# Antibody mutations against a RelE/ParE family toxin

The target is a bacterial type II toxin-antitoxin system RelE/ParE family toxin.

Target sequence: MPYEIILAPEAVEDLRGLRADVRQKVREAIETFLKYEPTKVSKSRIKRLRGMSRPQYRLRVDEIRVFYDVTDETVEILAIVPKLEAETWLAQEGEPDEGSSPSGNSERSI

Starting antibody Fv, numbered sequentially along each chain: VH: EVQLVESGGGLVQPGGSLRLSCAASGFNFSYNYMNWVRQAPGKGLEWVGFIGIKLYSDTTEYSTSVKGRFTISRDNSKNTLYLQMNSLRAEDTAVYYCARDDPLIDTIFWGQGTLVTVSS VL: DIQMTQSPSSLSASVGDRVTITCRASSSVLPRHWYQQKPGKAPKLLIYDTSLLQSGVPSRFSGSGSGTDYTLTISSLQPEDFATYYCQQDVKGRLTFGQGTKLEIK

In silico complex, binder last:
Amino acid sequence: MPYEIILAPEAVEDLRGLRADVRQKVREAIETFLKYEPTKVSKSRIKRLRGMSRPQYRLRVDEIRVFYDVTDETVEILAIVPKLEAETWLAQEGEPDEGSSPSGNSERSI
Amino acid sequence: EVQLVESGGGLVQPGGSLRLSCAASGFNFSYNYMNWVRQAPGKGLEWVGFIGIKLYSDTTEYSTSVKGRFTISRDNSKNTLYLQMNSLRAEDTAVYYCARDDPLIDTIFWGQGTLVTVSS
Amino acid sequence: DIQMTQSPSSLSASVGDRVTITCRASSSVLPRHWYQQKPGKAPKLLIYDTSLLQSGVPSRFSGSGSGTDYTLTISSLQPEDFATYYCQQDVKGRLTFGQGTKLEIK
């Protein structure tokens, strides 16, 4: 039961802007890790992002971070950014949970 | 298997209107950007326009040669893409292809085309 | 619309020849794709993402390039390779095609 992979317009441009060898690694990682088990959190690959309604998850591909949401049977890829730009992207484009404070008590949401 | 089947082509007079359809199957139509591309007899390929997906408000874009005269729409319940062509000119004579864009691998799947002839 | 220029516009060659077709675009980093089209048929994808061979395409076809200049090479022409070839790129959803290169038998 594979998920449908949808790239947001900005994610399409992110992918096109990568160096060819990096782009191919990102494609392979999306196929390998997001097509069937996009919510399977792992030590090094997939992380659930606490306190965020959008994006919900992050996939790591070497020095690239893939931010995405999972709904029904779809994976919506929102951004594909270098690790060094990931926190800036989240600060500018991320949507925190409604009513939540970013200052939080370090309390984990599970 | 993926299939795109265009229909609705034919002979029309300058200034007239025509609506093309593209029936899609073998993939999830509602999650795919769709394009129209045309080719005048003996000439090269020319992009006409695209329509995005409902998640992103079905955004459309058009080449300058057709903007204001052509309208792309889609009906996801019928897996059908449309091209409404108004104010047709002789230079619109072409085979019109519908095309599925796969943004992950950045490739295009083409239909077979339908011929539109604009002639008095 | 974005301009892409193919060179040459037409070419005569013999079976067994090595042929190179060049595609130059104003944008320097975007991937290039190559299509083959025979009369009365829809275009057929040969090479995508600059150098990746589409499934079922013979290995005599190859693509390379970087920056603004990209090439399609046919290492040893076969009779079925006489066709028109187009390069293509996608710029923010807008599909841009080269003007085409017609490859004819000498």
């Amino acid at each position: 039961m594979p998920y449908e992979i949808i790239l947001a317009p900005e994610a399409v441009e992110d992918l096109r802007g990568l160096r060819a060898d990096v782009r191919q690694k990102v494609r392979e990682a999306i196929e390998t890790f997001l097509k069937y088990e996009p919510t399977k959190v792992s030590k090094s690959r997939i992380k659930r992002l606490r306190g965020m309604s959008r994006p919900q998850y992050r996939l790591r591909v070497d020095e690239i971070r893939v931010f995405y949401d999972v709904t029904d049977e779809t994976v919506e890829i929102l951004a594909i950014v270098p690790k060094l730009e990931a926190e800036t992207w989240l600060a500018q484009e991320g949507e925190p949970d409604e009513g939540s404070s970013p200052s939080g008590n370090s309390e984990r949401s599970i | 298997e993926v299939q795109l089947v265009e229909s609705g082509g034919g002979l029309v007079q300058p200034g007239g209107s025509l609506r093309l359809s593209c029936a899609a199957s073998g993939f999830n139509f509602s999650y795919n950007y769709m394009n129209w591309v045309r080719q005048a007899p003996g000439k090269g390929l020319e992009w006409v326009g695209f329509i995005g997906i409902k998640l992103y408000s079905d955004t459309t874009e058009y080449s300058t040669s057709v903007k204001g005269r052509f309208t792309i729409s889609r009906d996801n319940s019928k897996n059908t893409l449309y091209l409404q062509m108004n104010s047709l000119r002789a230079e619109d004579t072409a085979v019109y292809y519908c095309a599925r864009d796969d943004p992950l691998i950045d490739t295009i799947f083409w239909g077979q085309g339908t011929l539109v002839t604009v002639s008095s | 619309d974005i301009q892409m220029t193919q060179s040459p516009s037409s070419l005569s060659a013999s079976v067994g020849d090595r042929v190179t077709i060049t595609c130059r675009a104003s944008s320097s980093v975007l991937p290039r794709h190559w299509y083959q089209q025979k009369p009365g048929k829809a275009p057929k994808l040969l090479i995508y993402d600059t150098s990746l061979l589409q499934s079922g395409v013979p290995s005599r076809f190859s693509g390379s390039g970087s920056g603004t200049d990209y090439t399609l090479t046919i290492s040893s022409l076969q009779p079925e390779d006489f066709a028109t070839y187009y390069c293509q790129q996608d710029v923010k959803g807008r599909l841009t095609f080269g003007q085409g290169t017609k490859l004819e038998i000498k």

All structures and binding effects here are computed estimates, which experiments would have to confirm.

## Light-chain D90S

Is the light-chain D90S mutant predicted to be a stronger binder?

Result: Yes, stronger, and it becomes the parent for the next mutant.

In CDR-L3, D90 lies against target R16 and forms a salt bridge with it. The smaller, neutral serine only grazes that arginine, while heavy-chain Y56 gains contact with target I6. Losing a salt bridge does not explain a gain, though heavy-chain D106 also pairs with R16 in the starting design and may make D90 dispensable.

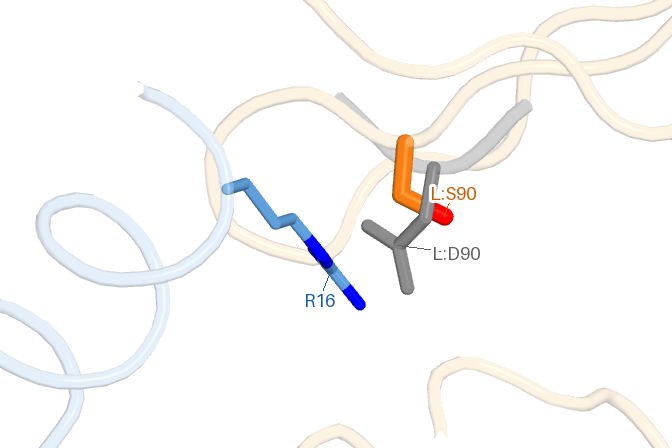
Light-chain D90S beside target R16, with the old side chain in gray, the new one in orange and target residues in blue. In every panel, a dashed line is a polar contact in that particular model; some don't hold up in repeat predictions, and the text doesn't count them.

## Heavy-chain L104P with light-chain P31V and S90G

Does predicted binding get worse or better with heavy-chain L104P plus light-chain P31V and S90G?

Result: Much worse, most likely. The parent stays.

L104 in CDR-H3 nestles against target L7, R27 and I30, and its backbone hydrogen-bonds to R27. Proline gives all this up and just brushes target L15, perhaps because its ring constrains the loop. Light-chain position 31 trades target R23 for R16, and G90 adds a backbone hydrogen bond to R16. Any of the three mutations could contribute to the decline.

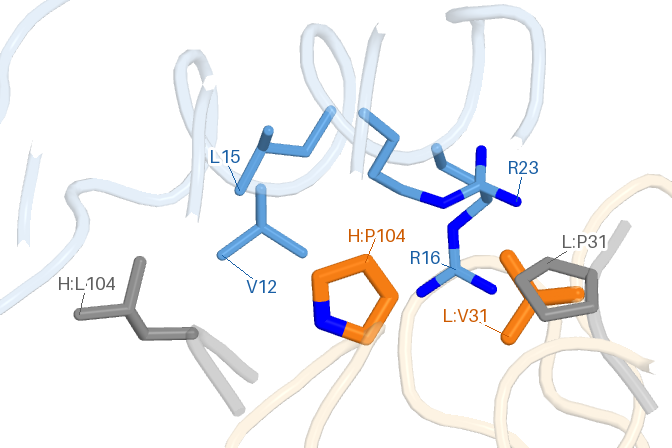
Heavy-chain L104P and light-chain P31V near target V12, L15, R16 and R23, with the old binder overlaid on the new pose.

## Heavy-chain N28K, Y33D and I53F

If heavy-chain N28K, Y33D and I53F were adopted, would they be worth keeping for binding?

Result: No, predicted binding declines sharply, so they are dropped.

In the parent, N28 in CDR-H1 rests against target E4, while Y33 and the CDR-H2 residue I53 skim target P9 and I6, respectively. The mutant cannot be placed reliably on the target, so its contacts offer no explanation.

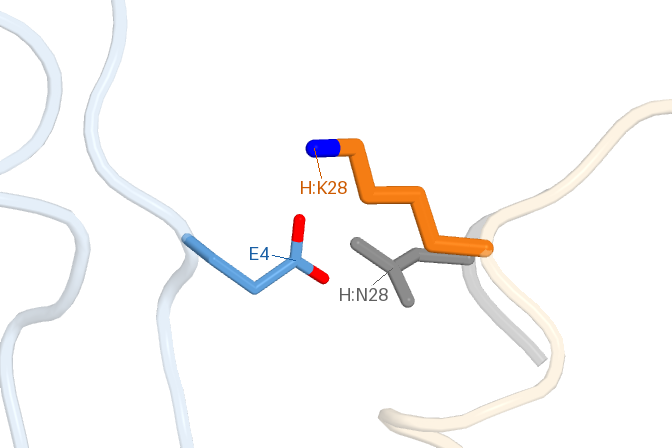
Heavy-chain N28K near target E4, with the mutant overlaid on the parent's pose.

## Light-chain D49G

Quick sanity check on light-chain D49G: predicted gain, loss, or wash?

Result: Wash. The parent keeps D49.

This CDR-L2 aspartate forms salt bridges with target R23 and R27, whereas glycine retains only a faint touch on R23. Heavy-chain D106 picks up a salt bridge to R23, and heavy-chain L104 reaches target I5, which may compensate.

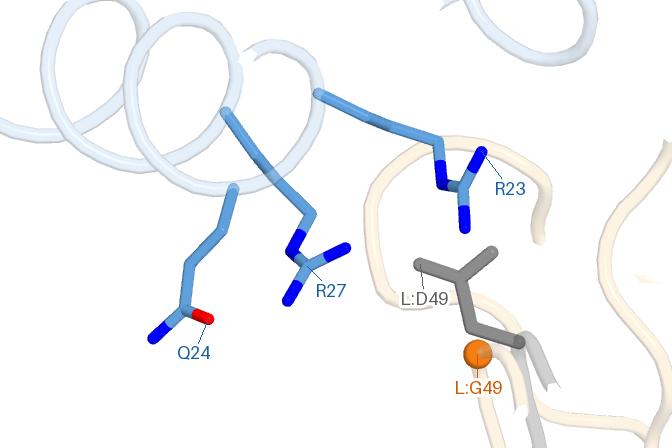
Light-chain D49G beside target R23, Q24 and R27.

## Heavy-chain I105Y with light-chain L30Y

Are heavy-chain I105Y and light-chain L30Y likely to make the binder stickier toward the target?

Result: Yes, it is predicted to be stickier. Both mutations join the parent.

I105 in CDR-H3 hardly reaches target R27. Tyrosine lies against it and hydrogen-bonds to target E31, a sensible fit for a ring tipped with a hydroxyl on a helix bearing both residues. In CDR-L1, L30's firm contact with target R16 gives way to light touches on E13 and R16. The contacts suggest Y105 is the larger contributor, but neither mutation is tested alone.

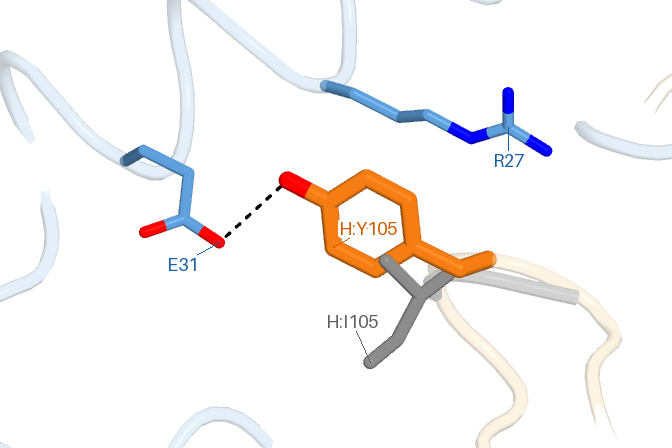
Heavy-chain I105Y beside target R27 and E31.

## Heavy-chain Y56F

Is the heavy-chain Y56F mutant expected to bind more strongly?

Result: No, it is predicted to bind about as well, and Y56 stays.

Y56 in CDR-H2 covers target I6, A8 and P9 and hydrogen-bonds to E76 and the backbone of A8. Phenylalanine loses those bonds but keeps the packing and extends it to target L7. Heavy-chain Y33 also gains a hydrogen bond to the L7 backbone. The ring therefore seems to matter more than its hydroxyl.

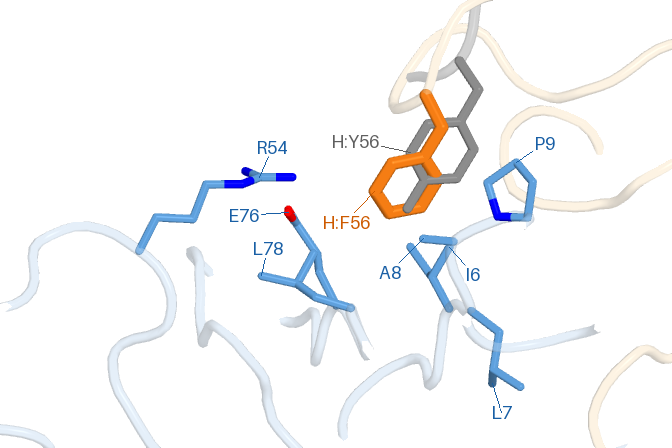
Heavy-chain Y56F among target I6, L7, A8, P9, R54, E76 and L78.

## Heavy-chain L104S

Can you tell whether predicted binding gets worse or better with heavy-chain L104S?

Result: Far worse, most likely. The parent keeps its leucine.

Serine preserves the backbone hydrogen bond to target R27 but loses leucine's packing against that residue. Next door, heavy-chain Y105 loses its hydrogen bond to target E31. This single mutation suggests that the backbone bond is not enough: nonpolar bulk probably fills space against the helix and helps position the neighboring tyrosine.

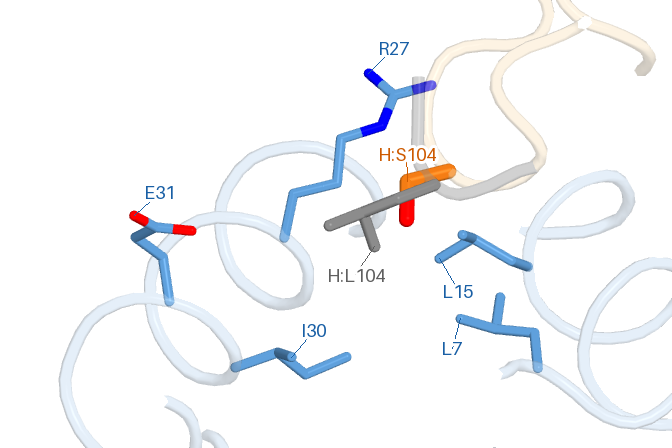
Heavy-chain L104S among target L7, L15, R27, I30 and E31.

## Heavy-chain N28T and P103T with light-chain V91K

Would heavy-chain N28T and P103T, together with light-chain V91K, be worth keeping for binding?

Result: Yes, predicted binding improves, and all three enter the parent.

T28 hydrogen-bonds to target E4, which N28 only grazes in the parent. In CDR-H3, T103 settles against target V12, replacing proline's glancing contacts with L7, V12 and L15. Threonine plausibly suits both sites because it carries a hydroxyl and a methyl group. K91, like the valine it replaces, stays peripheral near target R16. Heavy-chain Y33 gains a hydrogen bond to the backbone of target L7, while heavy-chain L55 and Y56 leave target I6. The credit cannot be divided.

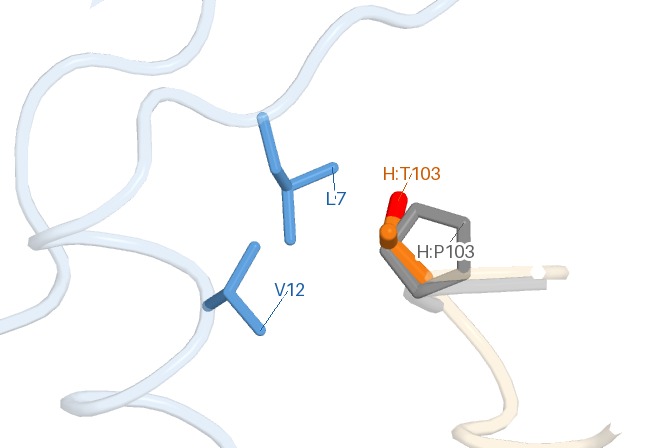
Heavy-chain P103T beside target L7 and V12.

## Heavy-chain Y31H with light-chain P31K

Heavy-chain Y31H with light-chain P31K: gain, loss, or wash?

Result: A large predicted loss. Neither is retained.

Heavy-chain Y31 spans E4, I6 and T74 on the target's strands, and the smaller histidine no longer reaches T74. Light-chain K31 keeps proline's contacts with target R16 and R23 and adds a hydrogen bond to the R16 backbone, but it puts positive charge close to R23. Reduced coverage and repulsion are both plausible causes.

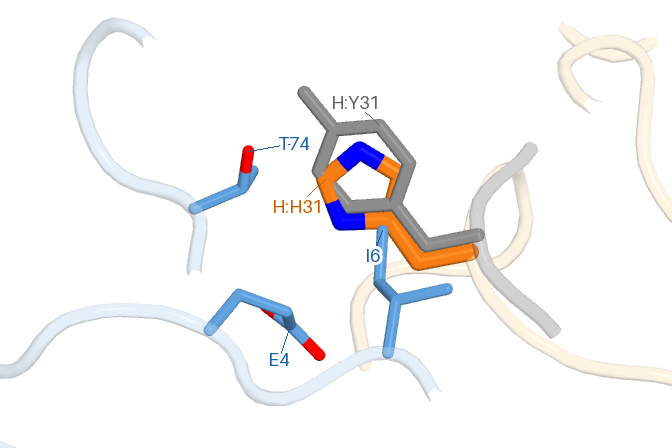
Heavy-chain Y31H beside target E4, I6 and T74.

## Heavy-chain Y105D with light-chain L52Y and K92Q

Is heavy-chain Y105D with light-chain L52Y and K92Q likely to make the binder stickier?

Result: No, it is predicted to be much less sticky. The parent is unchanged.

D105 scarcely meets target R27, giving up tyrosine's packing and its hydrogen bonds to R27 and E31. Y52 in CDR-L2 makes fuller contact with target Q24 than leucine does, and Q92 preserves lysine's packing and backbone hydrogen bond with target E13. Heavy-chain D101 even gains a salt bridge to target R16. Losing the tyrosine is the likeliest cause, although it is not isolated.

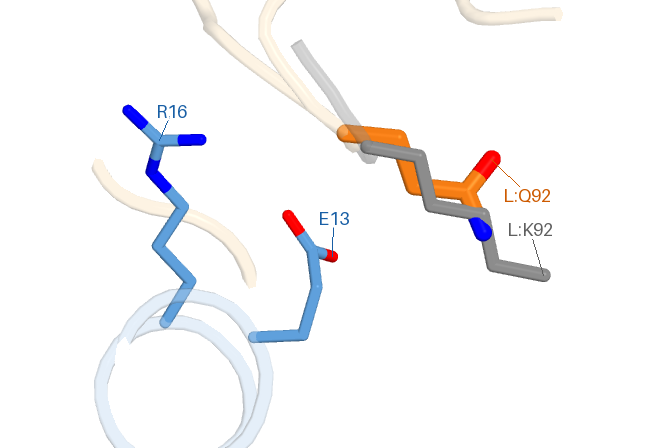
Light-chain K92Q beside target E13 and R16.

## Heavy-chain Y56E with light-chain S90R and K91S

Is the mutant with heavy-chain Y56E and light-chain S90R and K91S a stronger binder?

Result: No, it is predicted to be weaker and is set aside.

E56 keeps contact with target P9 but loses A8, and it replaces a hydrogen bond to target E76 with a nearby negative charge. R90 similarly presses positive charge against target R16, which serine only skims. S91 makes no consistent contact. The pose shifts, and repulsion at either site could be responsible.

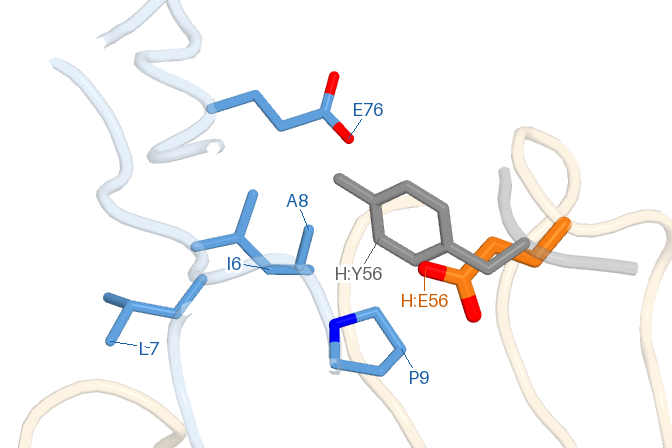
Heavy-chain Y56E near target I6, L7, A8, P9 and E76.

## Heavy-chain Y31K with light-chain S90G

Does predicted binding get worse or better with heavy-chain Y31K and light-chain S90G?

Result: Worse, most likely, so the parent stands.

K31 hydrogen-bonds to target T71 and still touches T74, but abandons tyrosine's contacts with E4 and I6. G90, like serine, only brushes target R16, while light-chain K92 loses its hold on target E13. A flexible lysine may cover the strands less well than a ring, though glycine could also loosen CDR-L3.

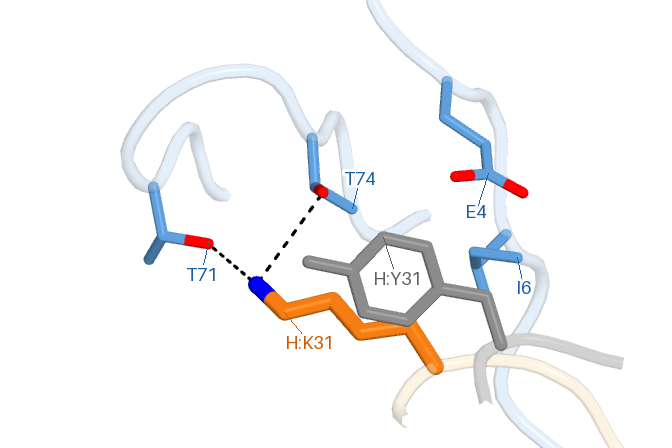
Heavy-chain Y31K near target E4, I6, T71 and T74.

## Light-chain K91Q

If light-chain K91Q were adopted, would it be worth keeping for binding?

Result: Not especially; predicted binding barely changes, and K91 remains.

Both side chains sit at the fringe of target E13 and R16. The positive charge therefore appears to contribute little here.

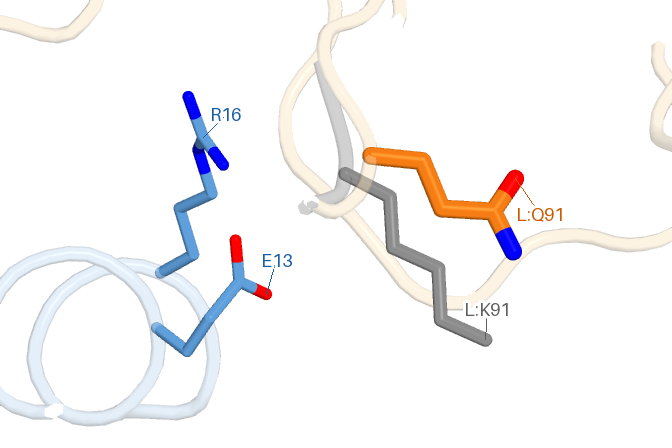
Light-chain K91Q near target E13 and R16.

## Light-chain V29K

Quick check on light-chain V29K: gain, loss, or wash?

Result: A predicted wash. V29 stays.

This CDR-L1 valine lightly touches target R16, G17, L18 and R23. Lysine rests against G17, and heavy-chain Y105 gains packing with target E31. Lysine forms no salt bridge, which may be why it adds so little.

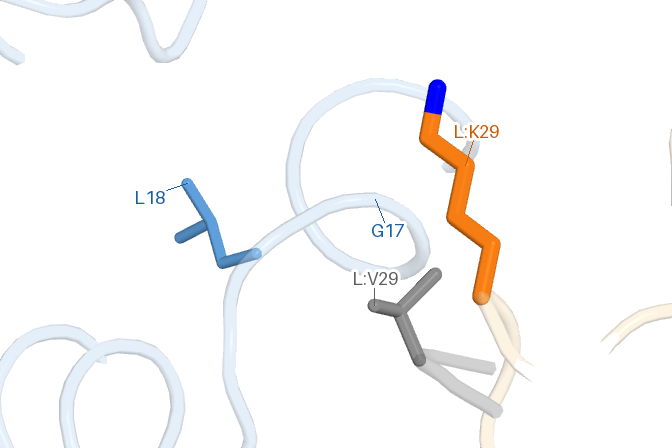
Light-chain V29K beside target G17 and L18.

## Heavy-chain D106E with light-chain Y30W and L52E

Are heavy-chain D106E and light-chain Y30W and L52E likely to make the binder stickier?

Result: No, it is expected to be far less sticky. None carries forward.

The longer E106 keeps aspartate's salt bridge to target R16 but loses its packing there. W30 extends tyrosine's contact with R16 to target R23, which light-chain P31 no longer touches. E52 moves into firmer contact with target Q24. Crowding around the arginines is possible, but the contacts do not clearly explain so large a drop.

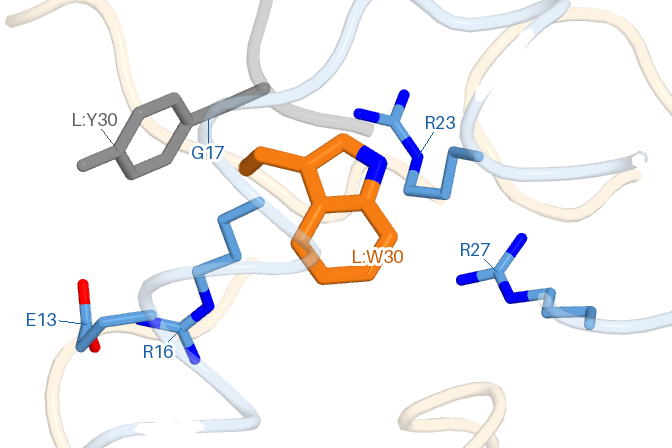
Light-chain Y30W near target E13, R16, G17, R23 and R27.

## Heavy-chain Y31W, Y56N and L104E

Is the mutant with heavy-chain Y31W, Y56N and L104E a stronger binder?

Result: No, it is predicted to be much weaker, and the parent stays.

In the parent, Y31 covers target E4, I6 and T74; Y56 covers A8, P9 and E76; and L104 meets R27, I30 and E31. No dependable pose emerges for the mutant. Replacing the leucine with a charged residue is a plausible cause given L104S, but the other mutations may contribute.

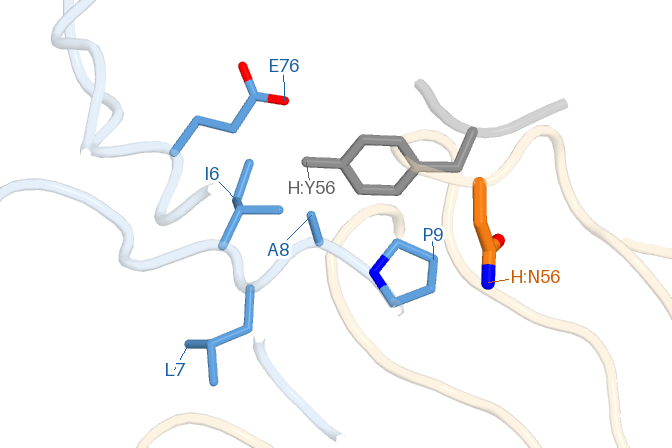
Heavy-chain Y56N near target I6, L7, A8, P9 and E76, with the mutant overlaid on the parent's pose.

## The best design and what this target favors

The best design carries heavy-chain N28T, P103T and I105Y and light-chain L30Y, D90S and V91K. It is predicted to bind far better than the start, with a confidently modelled interface.

Final sequence: VH: EVQLVESGGGLVQPGGSLRLSCAASGFTFSYNYMNWVRQAPGKGLEWVGFIGIKLYSDTTEYSTSVKGRFTISRDNSKNTLYLQMNSLRAEDTAVYYCARDDTLYDTIFWGQGTLVTVSS VL: DIQMTQSPSSLSASVGDRVTITCRASSSVYPRHWYQQKPGKAPKLLIYDTSLLQSGVPSRFSGSGSGTDYTLTISSLQPEDFATYYCQQSKKGRLTFGQGTKLEIK

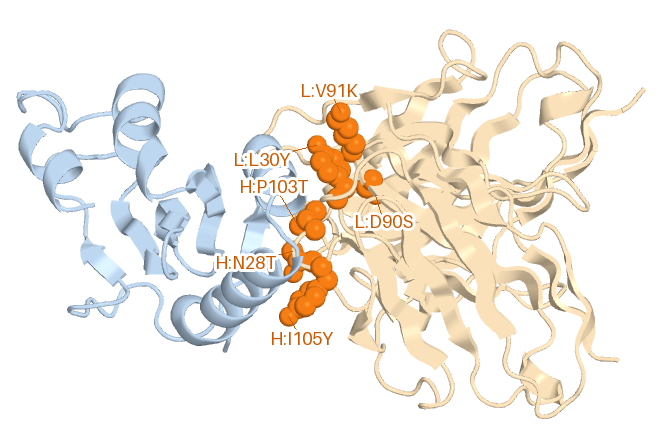
The whole final complex, with the target in pale blue, the binder in pale orange and side chains that differ from the start as orange spheres.

Against target R27, I30 and E31, the predictions favor a bulky nonpolar side chain at heavy-chain 104 and tyrosine at 105. On the target's strands and adjoining loop, they favor tyrosine at heavy-chain 31 and an aromatic ring at 56, whose hydroxyl is optional. Threonines at heavy-chain 28 and 103 suit target E4 and V12, though they are tested only as part of a group.

Around target R16, the favored arrangement has aspartate at heavy-chain 106, small neutral serine at light-chain 90, and Y30 and P31 packing from the light chain. Light-chain 29, 49 and 91 tolerate the substitutions tried alone, so not every salt bridge is essential.

The predictions most clearly disfavor shrinking heavy-chain L104 to a polar residue. Combined mutations also argue against removing the rings at heavy-chain 31, 56 and 105, or placing like charges beside target R16, R23 or E76.